Refining a nanobody against ejaculatory bulb-specific protein 3-like

The target was ejaculatory bulb-specific protein 3-like from the bee family Apidae, and the sequence used may represent only one domain of it.

Target sequence: MRYSCIALITLSLLAWVYGEELYSDKYDYIDADDILSNDRLREQYYKCFMDTGPCVTPDSKFMREHILEAIATKCKKCTEKQKTSLNKVADYYAANDPEKWEALIQKVVMDFKDMAGSSDA

Starting binder, a nanobody of 118 residues: EVQLQASGGGLVQPGGSLRLSCAASGIDLDFVIMSWYRQAPGKQREVVATIGSSGSTKYQDSVEGRFTISRDMAKNTVYLQMNSLKPEDTAVYFCNAFDLLLGPQHYWGQGTQVTVSS

The two are predicted to dock like this:
């Protein structure tokens, strides 16, 4: 064998990392448009992300766990479906309720700044 | 560093067409609202067309049906196709990027002159 088992495992991990380590696609079947078009459901998710209401679904809990890093890294680890969904959410609020969007982004930025020690205001 | 480079302006007769380009560097068009503004001499800068981060578009009433905003994600470039140009469209045109994710911040490009005269 030209490579040890450790070398083969390391090469596989490097190849996977170079191909972008992405968030799990477990919930990518969820259509952001279905959430955004339902006022009650949209507000429930918004409150989950703002920490002003519970994250009642497994997908909302998953999204809440990653949204800080996703925003801070400009979705570097997002699947294409997750990027599309975040773009749709951002457009919805920018067009229909920019104050709620600004509030969410300010909260996420402040939480990330506290955790990462970022110089960004 | 974010830079927006607007180009494609020029002198054109009424009824003519121009295509403006805005090449972005230091920022992706993902999660960014791109807009074209214009400023005529002695007037305030006004928004002409906007393309949202999902690709949705909105236009000022006076240009709707004549102007088309579009983008090429691979080239990181936004376009404004201006058809049926009128003397009232004479202005310096600016592209603007609004970052949706890292705090509300506008980035402005240098303007490109559009002159519509017979």
């Amino acid at each position: 064998m030209r490579y040890s088992c450790i070398a083969l495992i390391t090469l596989s991990l490097l190849a996977w990392v170079y191909g972008e380590e992405l968030y799990s696609d477990k919930y990518d079947y969820i259509d952001a448009d279905d959430i955004l078009s339902n006022d009650r459901l949209r507000e429930q998710y918004y409150k989950c992300f703002m920490d002003t209401g519970p994250c009642v679904t497994p997908d909302s809990k998953f999204m809440r766990e990653h949204i800080l890093e996703a925003i801070a890294t400009k979705c570097k680890k997002c699947t294409e479906k997750q990027k599309t969904s975040l773009n749709k959410v951002a457009d919805y609020y920018a067009a229909n309720d920019p104050e709620k969007w600004e509030a969410l982004i300010q909260k996420v930025v402040m939480d990330f700044k506290d955790m990462a020690g970022s110089s960004d205001a | 560093e974010v830079q927006l480079q607007a180009s494609g302006g020029g002198l054109v007769q009424p009824g003519g067409s121009l295509r403006l380009s805005c090449a972005a560097s230091g920022i992706d068009l993902d999660f960014v609202i791109m807009s074209w503004y214009r400023q005529a001499p002695g007037k305030q800068r006004e928004v002409v067309a906007t393309i949202g981060s999902s690709g949705s578009t909105k236009y000022q009433d006076s240009v709707e049906g004549r102007f088309t905003i579009s983008r090429d994600m691979a080239k990181n470039t936004v376009y404004l196709q201006m058809n049926s140009l009128k003397p009232e469209d004479t202005a310096v045109y600016f592209c603007n990027a609004f970052d949706l994710l890292l705090g509300p911040q506008h980035y402005w490009g240098q303007g490109t002159q559009v002159t519509v005269s017979s």

The modelled site on the target was mostly helical, comprising I71, A72, K83, L86, N87, K88, A90, D91, A94, W101, I105 and V109, together with the loop residues K74 and C75. All structures and effects described here came from computational prediction, and none was measured. Each variant was built on the best design so far, called the incumbent, and compared with it.

1. The binder with L100N in CDR3 was predicted to roughly match the incumbent. The replacement exchanged a hydrophobic side chain for a polar amide of similar size. Neither design could be placed on the target with confidence, so there were no contacts to compare, and the tie revealed little about this position. The starting design remained the incumbent.

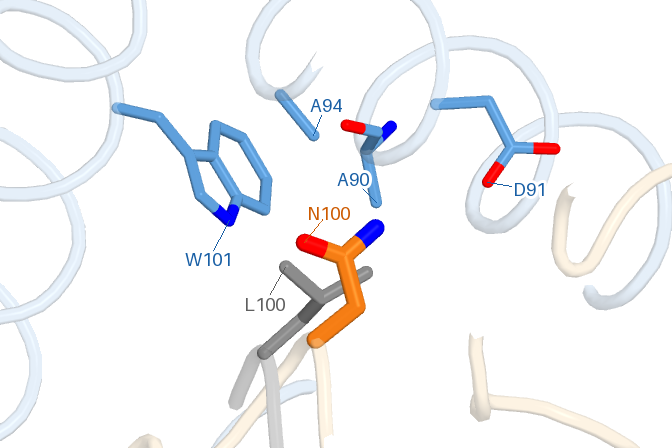
L100N near target A90, D91, A94 and W101, with the old side chain in gray, the new one in orange and target residues in blue. These views use one predicted model apiece and draw its polar contacts as dashes; the text follows the consensus of the predictions, so the two can differ.

2. When F31I in CDR1 and L102R in CDR3 were applied, predicted binding went down. The first removed an aromatic ring, and the second put a positive charge in place of a hydrophobic group. With no reliable pose for either design, contacts could not explain the decline or assign it to one replacement. Both were discarded.

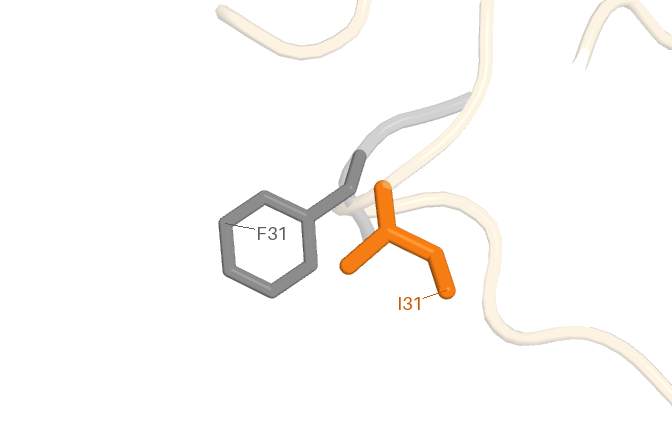
F31I, with the old binder laid onto the new pose and no target residue close enough to draw.

3. Relative to the incumbent, P104N in CDR3 made the predicted interaction stronger. The binder now settled into a defined pose, although its N104 only grazed target E102. So light a contact seemed unlikely to account for the gain. Proline restricts the backbone, and removing it may have let CDR3 adopt a shape better suited to the site. P104N was carried forward in the new incumbent.

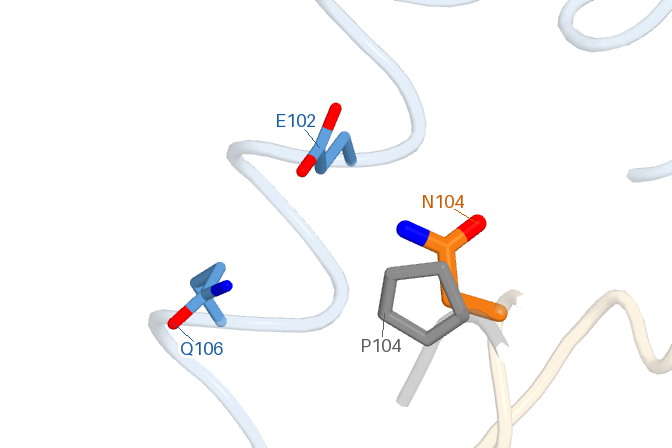
P104N with target E102 and Q106.

4. According to the prediction, the F31N variant bound far worse than the incumbent. Binder F31 had nestled against target K74, C75, K83, L86 and N87, while its backbone formed a hydrogen bond to N87. Lysines have long hydrocarbon stems, so together with leucine and cysteine they can offer a ring a largely nonpolar surface. The small, polar asparagine probably could not cover that surface, and the variant had no dependable pose. F31 was kept.

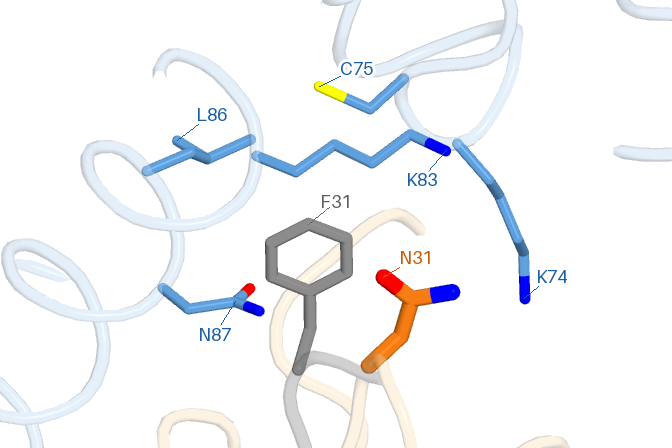
F31N among target K74, C75, K83, L86 and N87.

5. Swapping in F31L and the CDR2 replacement S54K left the nanobody a much weaker predicted binder. Binder S54 had rested against target N87 and K88 and hydrogen-bonded to D91 through both backbone and side chain. A lysine there may have been too long, or repelled by target K88, while leucine lacked the flat ring of F31. The pose became uncertain, and the two effects could not be separated. Neither replacement was retained.

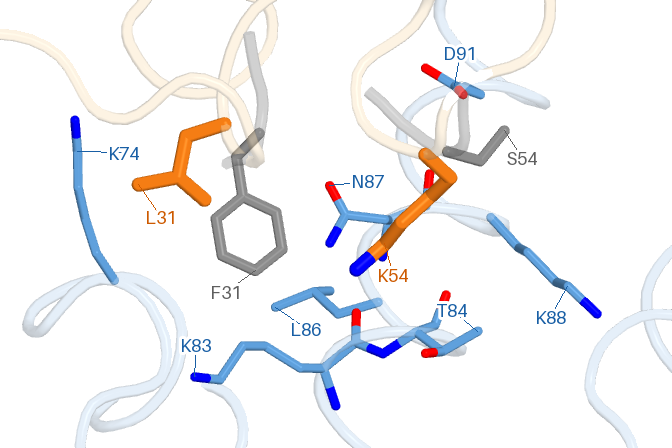
F31L and S54K, with the variant laid onto the earlier design's pose, beside target K74, K83, T84, L86, N87, K88 and D91.

6. All told, the variant with F31Y and S53T was computed to bind far more weakly. Binder S53, in CDR2, had lain against target N87 and formed hydrogen bonds with both N87 and D91. The replacements added only a hydroxyl at position 31 and a methyl at position 53, yet the binder could no longer be placed reliably. This suggested a close fit at one or both positions, and the incumbent stood.

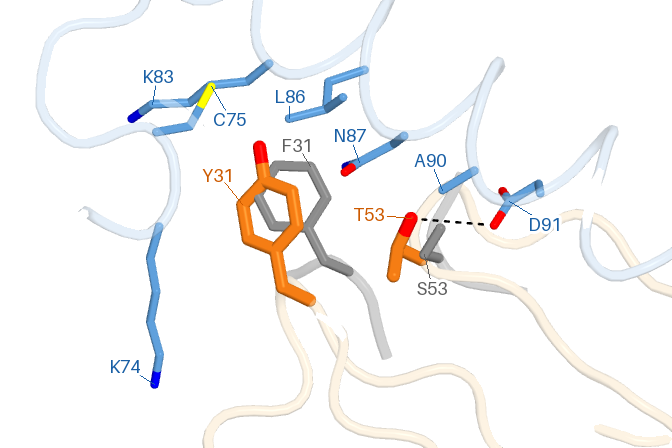
F31Y and S53T with target K74, C75, K83, L86, N87, A90 and D91.

7. The binder with I27V and F31L, both in CDR1, was predicted to underperform the incumbent by a wide margin. Binder I27 had made no consistent target contact, whereas F31 had packed against the patch around target L86. Losing the ring was therefore the likelier reason that no clear pose emerged, although I27V might have altered the loop's shape. Both were dropped.

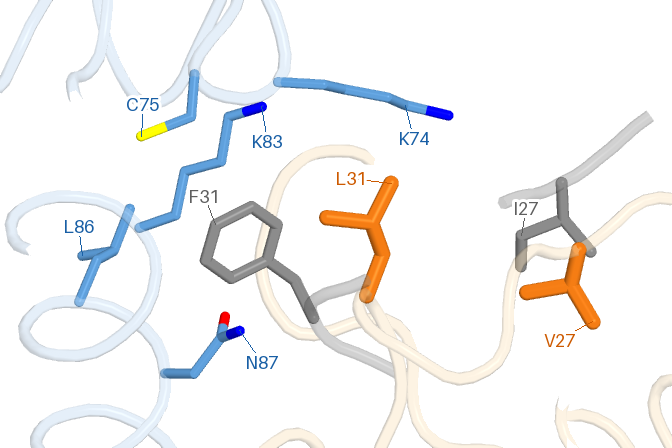
F31L and I27V with target K74, C75, K83, L86 and N87.

8. When F31T was applied, predicted binding fell sharply. Threonine is short and partly polar, and it probably could not span the surface from target K74 and C75 to L86 and N87 as phenylalanine had. The variant had no trustworthy pose and was set aside.

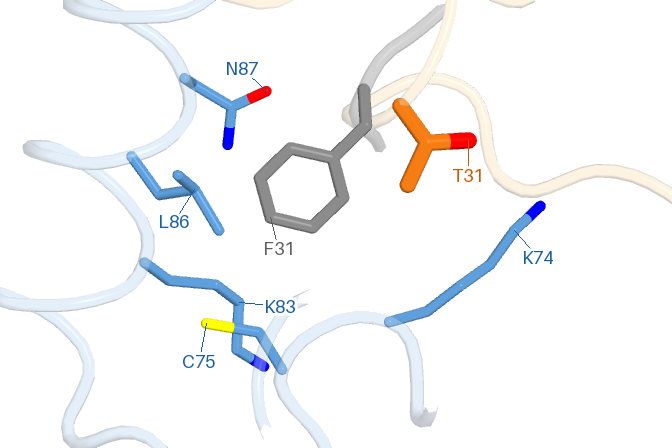
F31T, with the variant laid onto the earlier design's pose, near target K74, C75, K83, L86 and N87.

9. Relative to the incumbent, F31I with S54T made the modelled interaction far weaker. Threonine kept the hydroxyl that binder S54 had offered to target D91 but added a branch beside it. Isoleucine kept position 31 hydrophobic but changed its shape. Either could have unsettled the pose, which was no longer well defined, and neither was carried forward.

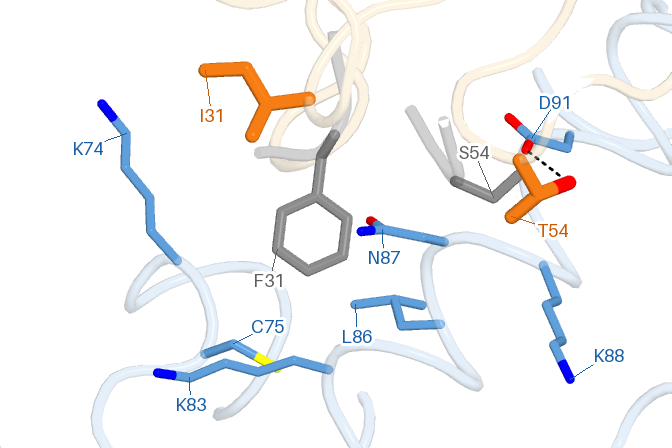
S54T and F31I with target K74, C75, K83, L86, N87, K88 and D91.

10. According to the prediction, the variant with F31H and S54Q bound much worse than the incumbent. Histidine offered a smaller, more polar ring to the patch around target L86, and glutamine was perhaps too long to reproduce serine's hydrogen bond with target D91. No convincing pose remained to show which mattered more. The incumbent was unchanged.

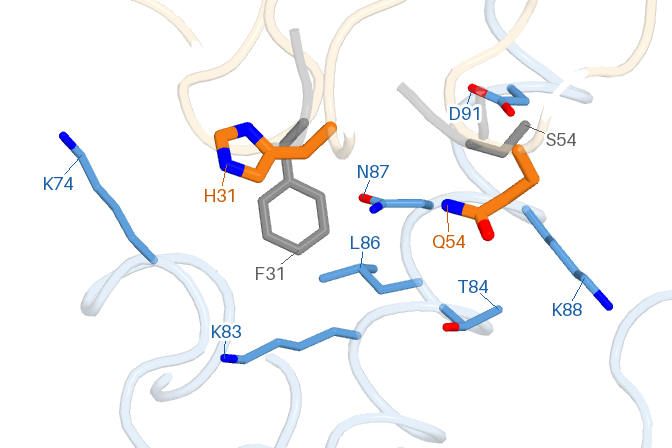
F31H and S54Q with target K74, K83, T84, L86, N87, K88 and D91.

11. Swapping in F31V left the nanobody a far weaker binder in the prediction. Valine is nonpolar, but the binder still lost the defined pose in which F31 had met target C75, L86 and their neighbours. Because this replacement came alone, it suggested that hydrophobicity was insufficient and that the ring's size or shape mattered too. F31 stayed.

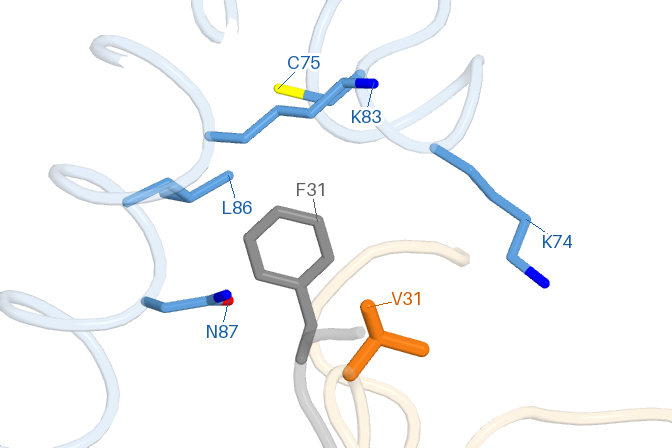
F31V among target K74, C75, K83, L86 and N87.

12. All told, the S53T variant was predicted to bind much more weakly. Threonine could in principle have preserved serine's hydrogen bonds to target N87 and D91, yet no reliable pose was found. The likely cause was its extra methyl group, at a position lying very close to the target helix. S53T alone could thus have accounted for the loss in variant 6, leaving the effect of F31Y unresolved. It was not kept.

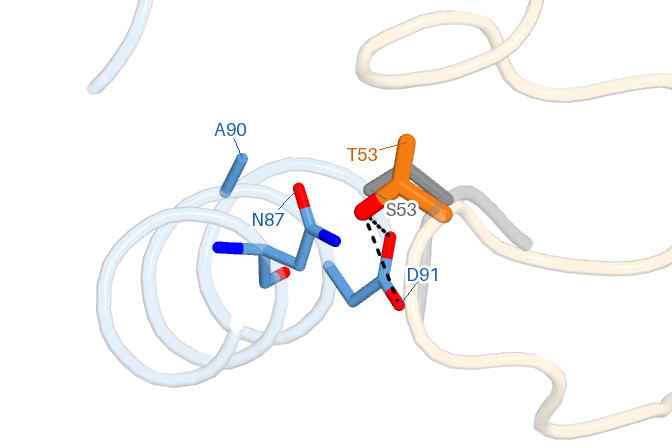
S53T beside target N87, A90 and D91.

13. The binder with L100Q roughly matched the incumbent in predicted binding. Like leucine, binder Q100 leaned on target A90 and hydrogen-bonded through its backbone to target W101. Its side chain added a hydrogen bond to the backbone of A90, and binder S54 gained packing against target D91. The cost of drawing a polar amide out of water may have offset these additions. The incumbent kept L100.

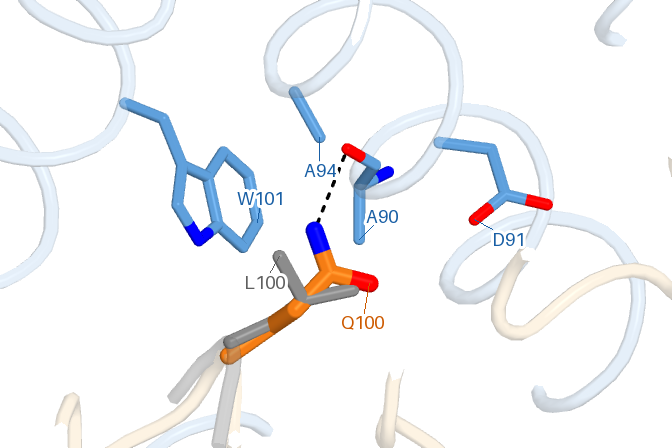
L100Q with target A90, D91, A94 and W101.

14. When L29A in CDR1 and S53A in CDR2 were applied, predicted binding rose sharply. Binder position 29 had no persistent target contact before or after. A53 gave up serine's side-chain hydrogen bonds but kept the packing against target N87 and the backbone hydrogen bond to target D91. Elsewhere, binder D30 gained a hydrogen bond to target N87, binder D99 formed a salt bridge with target K74, and binder L100 reached target A94. Taken with S53T, this suggested that small size mattered more than a hydroxyl at position 53. L29A might also have reshaped CDR1, so the credit could not be divided. Both joined P104N in the new incumbent.

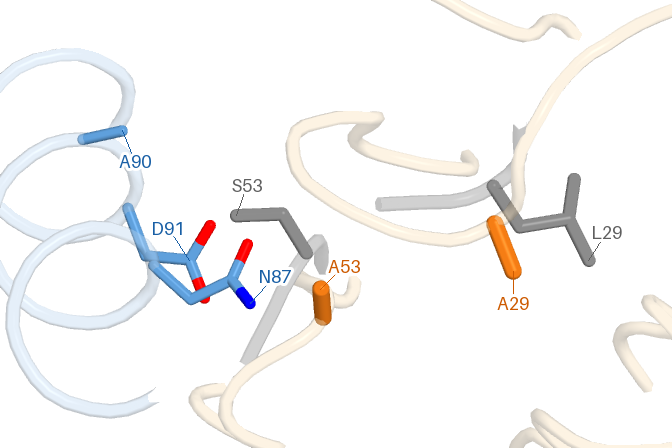
S53A and L29A with target N87, A90 and D91.

15. Relative to the incumbent, F98K in CDR3 made the computed interaction stronger. Neither side chain touched the target consistently, and binder L101 lost its packing against target W101, so the contacts did not explain the gain. An indirect effect on the shape of CDR3 was one possibility. F98K was carried forward.

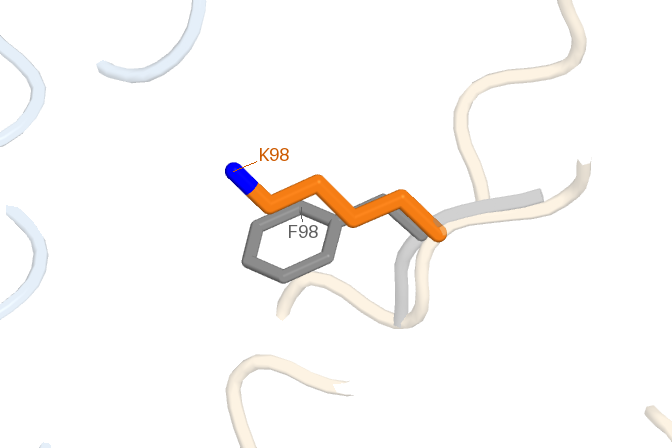
F98K, with no target residue close enough to draw.

16. According to the prediction, the T57I variant bound worse than the incumbent. This CDR2 position made no lasting target contact with either side chain, and binder N104 even gained a hydrogen bond to target E102. The contacts therefore left the decline unexplained, and T57 was retained.

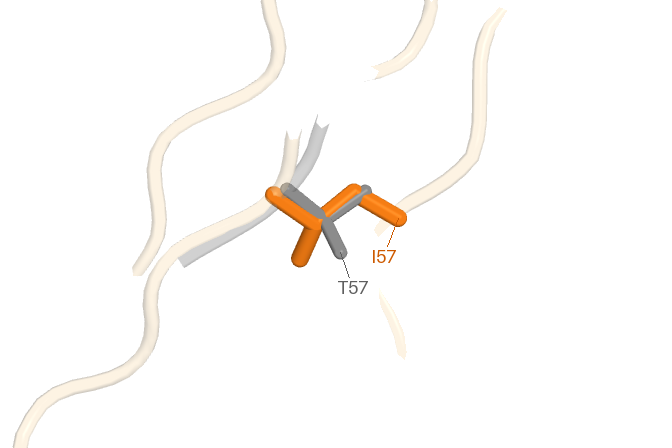
T57I, with no target residue near enough to show.

The best design overall carried L29A, S53A, F98K and P104N. It was predicted to bind far better than the starting nanobody, with moderate confidence in the modelled interface.

Final sequence: EVQLQASGGGLVQPGGSLRLSCAASGIDADFVIMSWYRQAPGKQREVVATIGASGSTKYQDSVEGRFTISRDMAKNTVYLQMNSLKPEDTAVYFCNAKDLLLGNQHYWGQGTQVTVSS

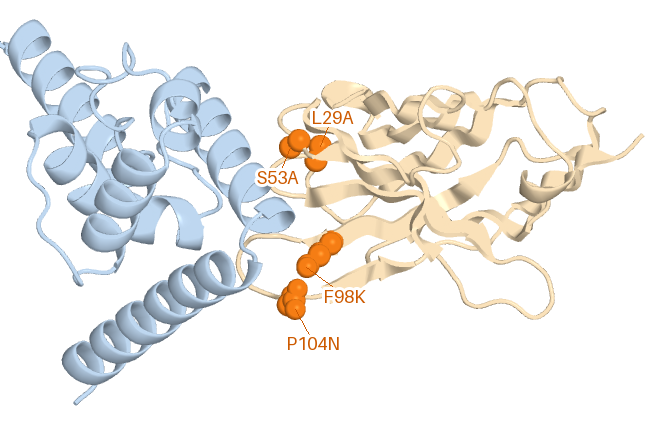
The whole final complex, with the target in pale blue, the binder in pale orange and side chains that differ from the start as orange spheres.

In CDR1, the predictions favored phenylalanine at binder position 31, packed against target K74, C75, L86 and N87. Every variant that replaced it fared worse, although only asparagine, threonine and valine were tested alone. Beside it, the acidic binder D30 paired with target K83 and hydrogen-bonded to N87, while binder I33 rested on target A94.

In CDR2, the predictions favored small residues against the target helix: alanine at 53 and serine at 54. Both hydrogen-bonded to target D91 through their backbones, and S54 also used its hydroxyl. The case for S54 rested on these contacts, since it was only ever replaced together with F31.

In CDR3, the favored design paired an acidic D99 with target K74 and set binder leucines 100, 101 and 102 against target A90 and A94, K74, and A72, respectively. Glutamine served about as well at 100. K98, N104 and the CDR1 residue A29 belonged to improved variants despite little or no direct contact. The predictions argued chiefly against removing the F31 ring or adding a branch at position 53, and less strongly against isoleucine at 57.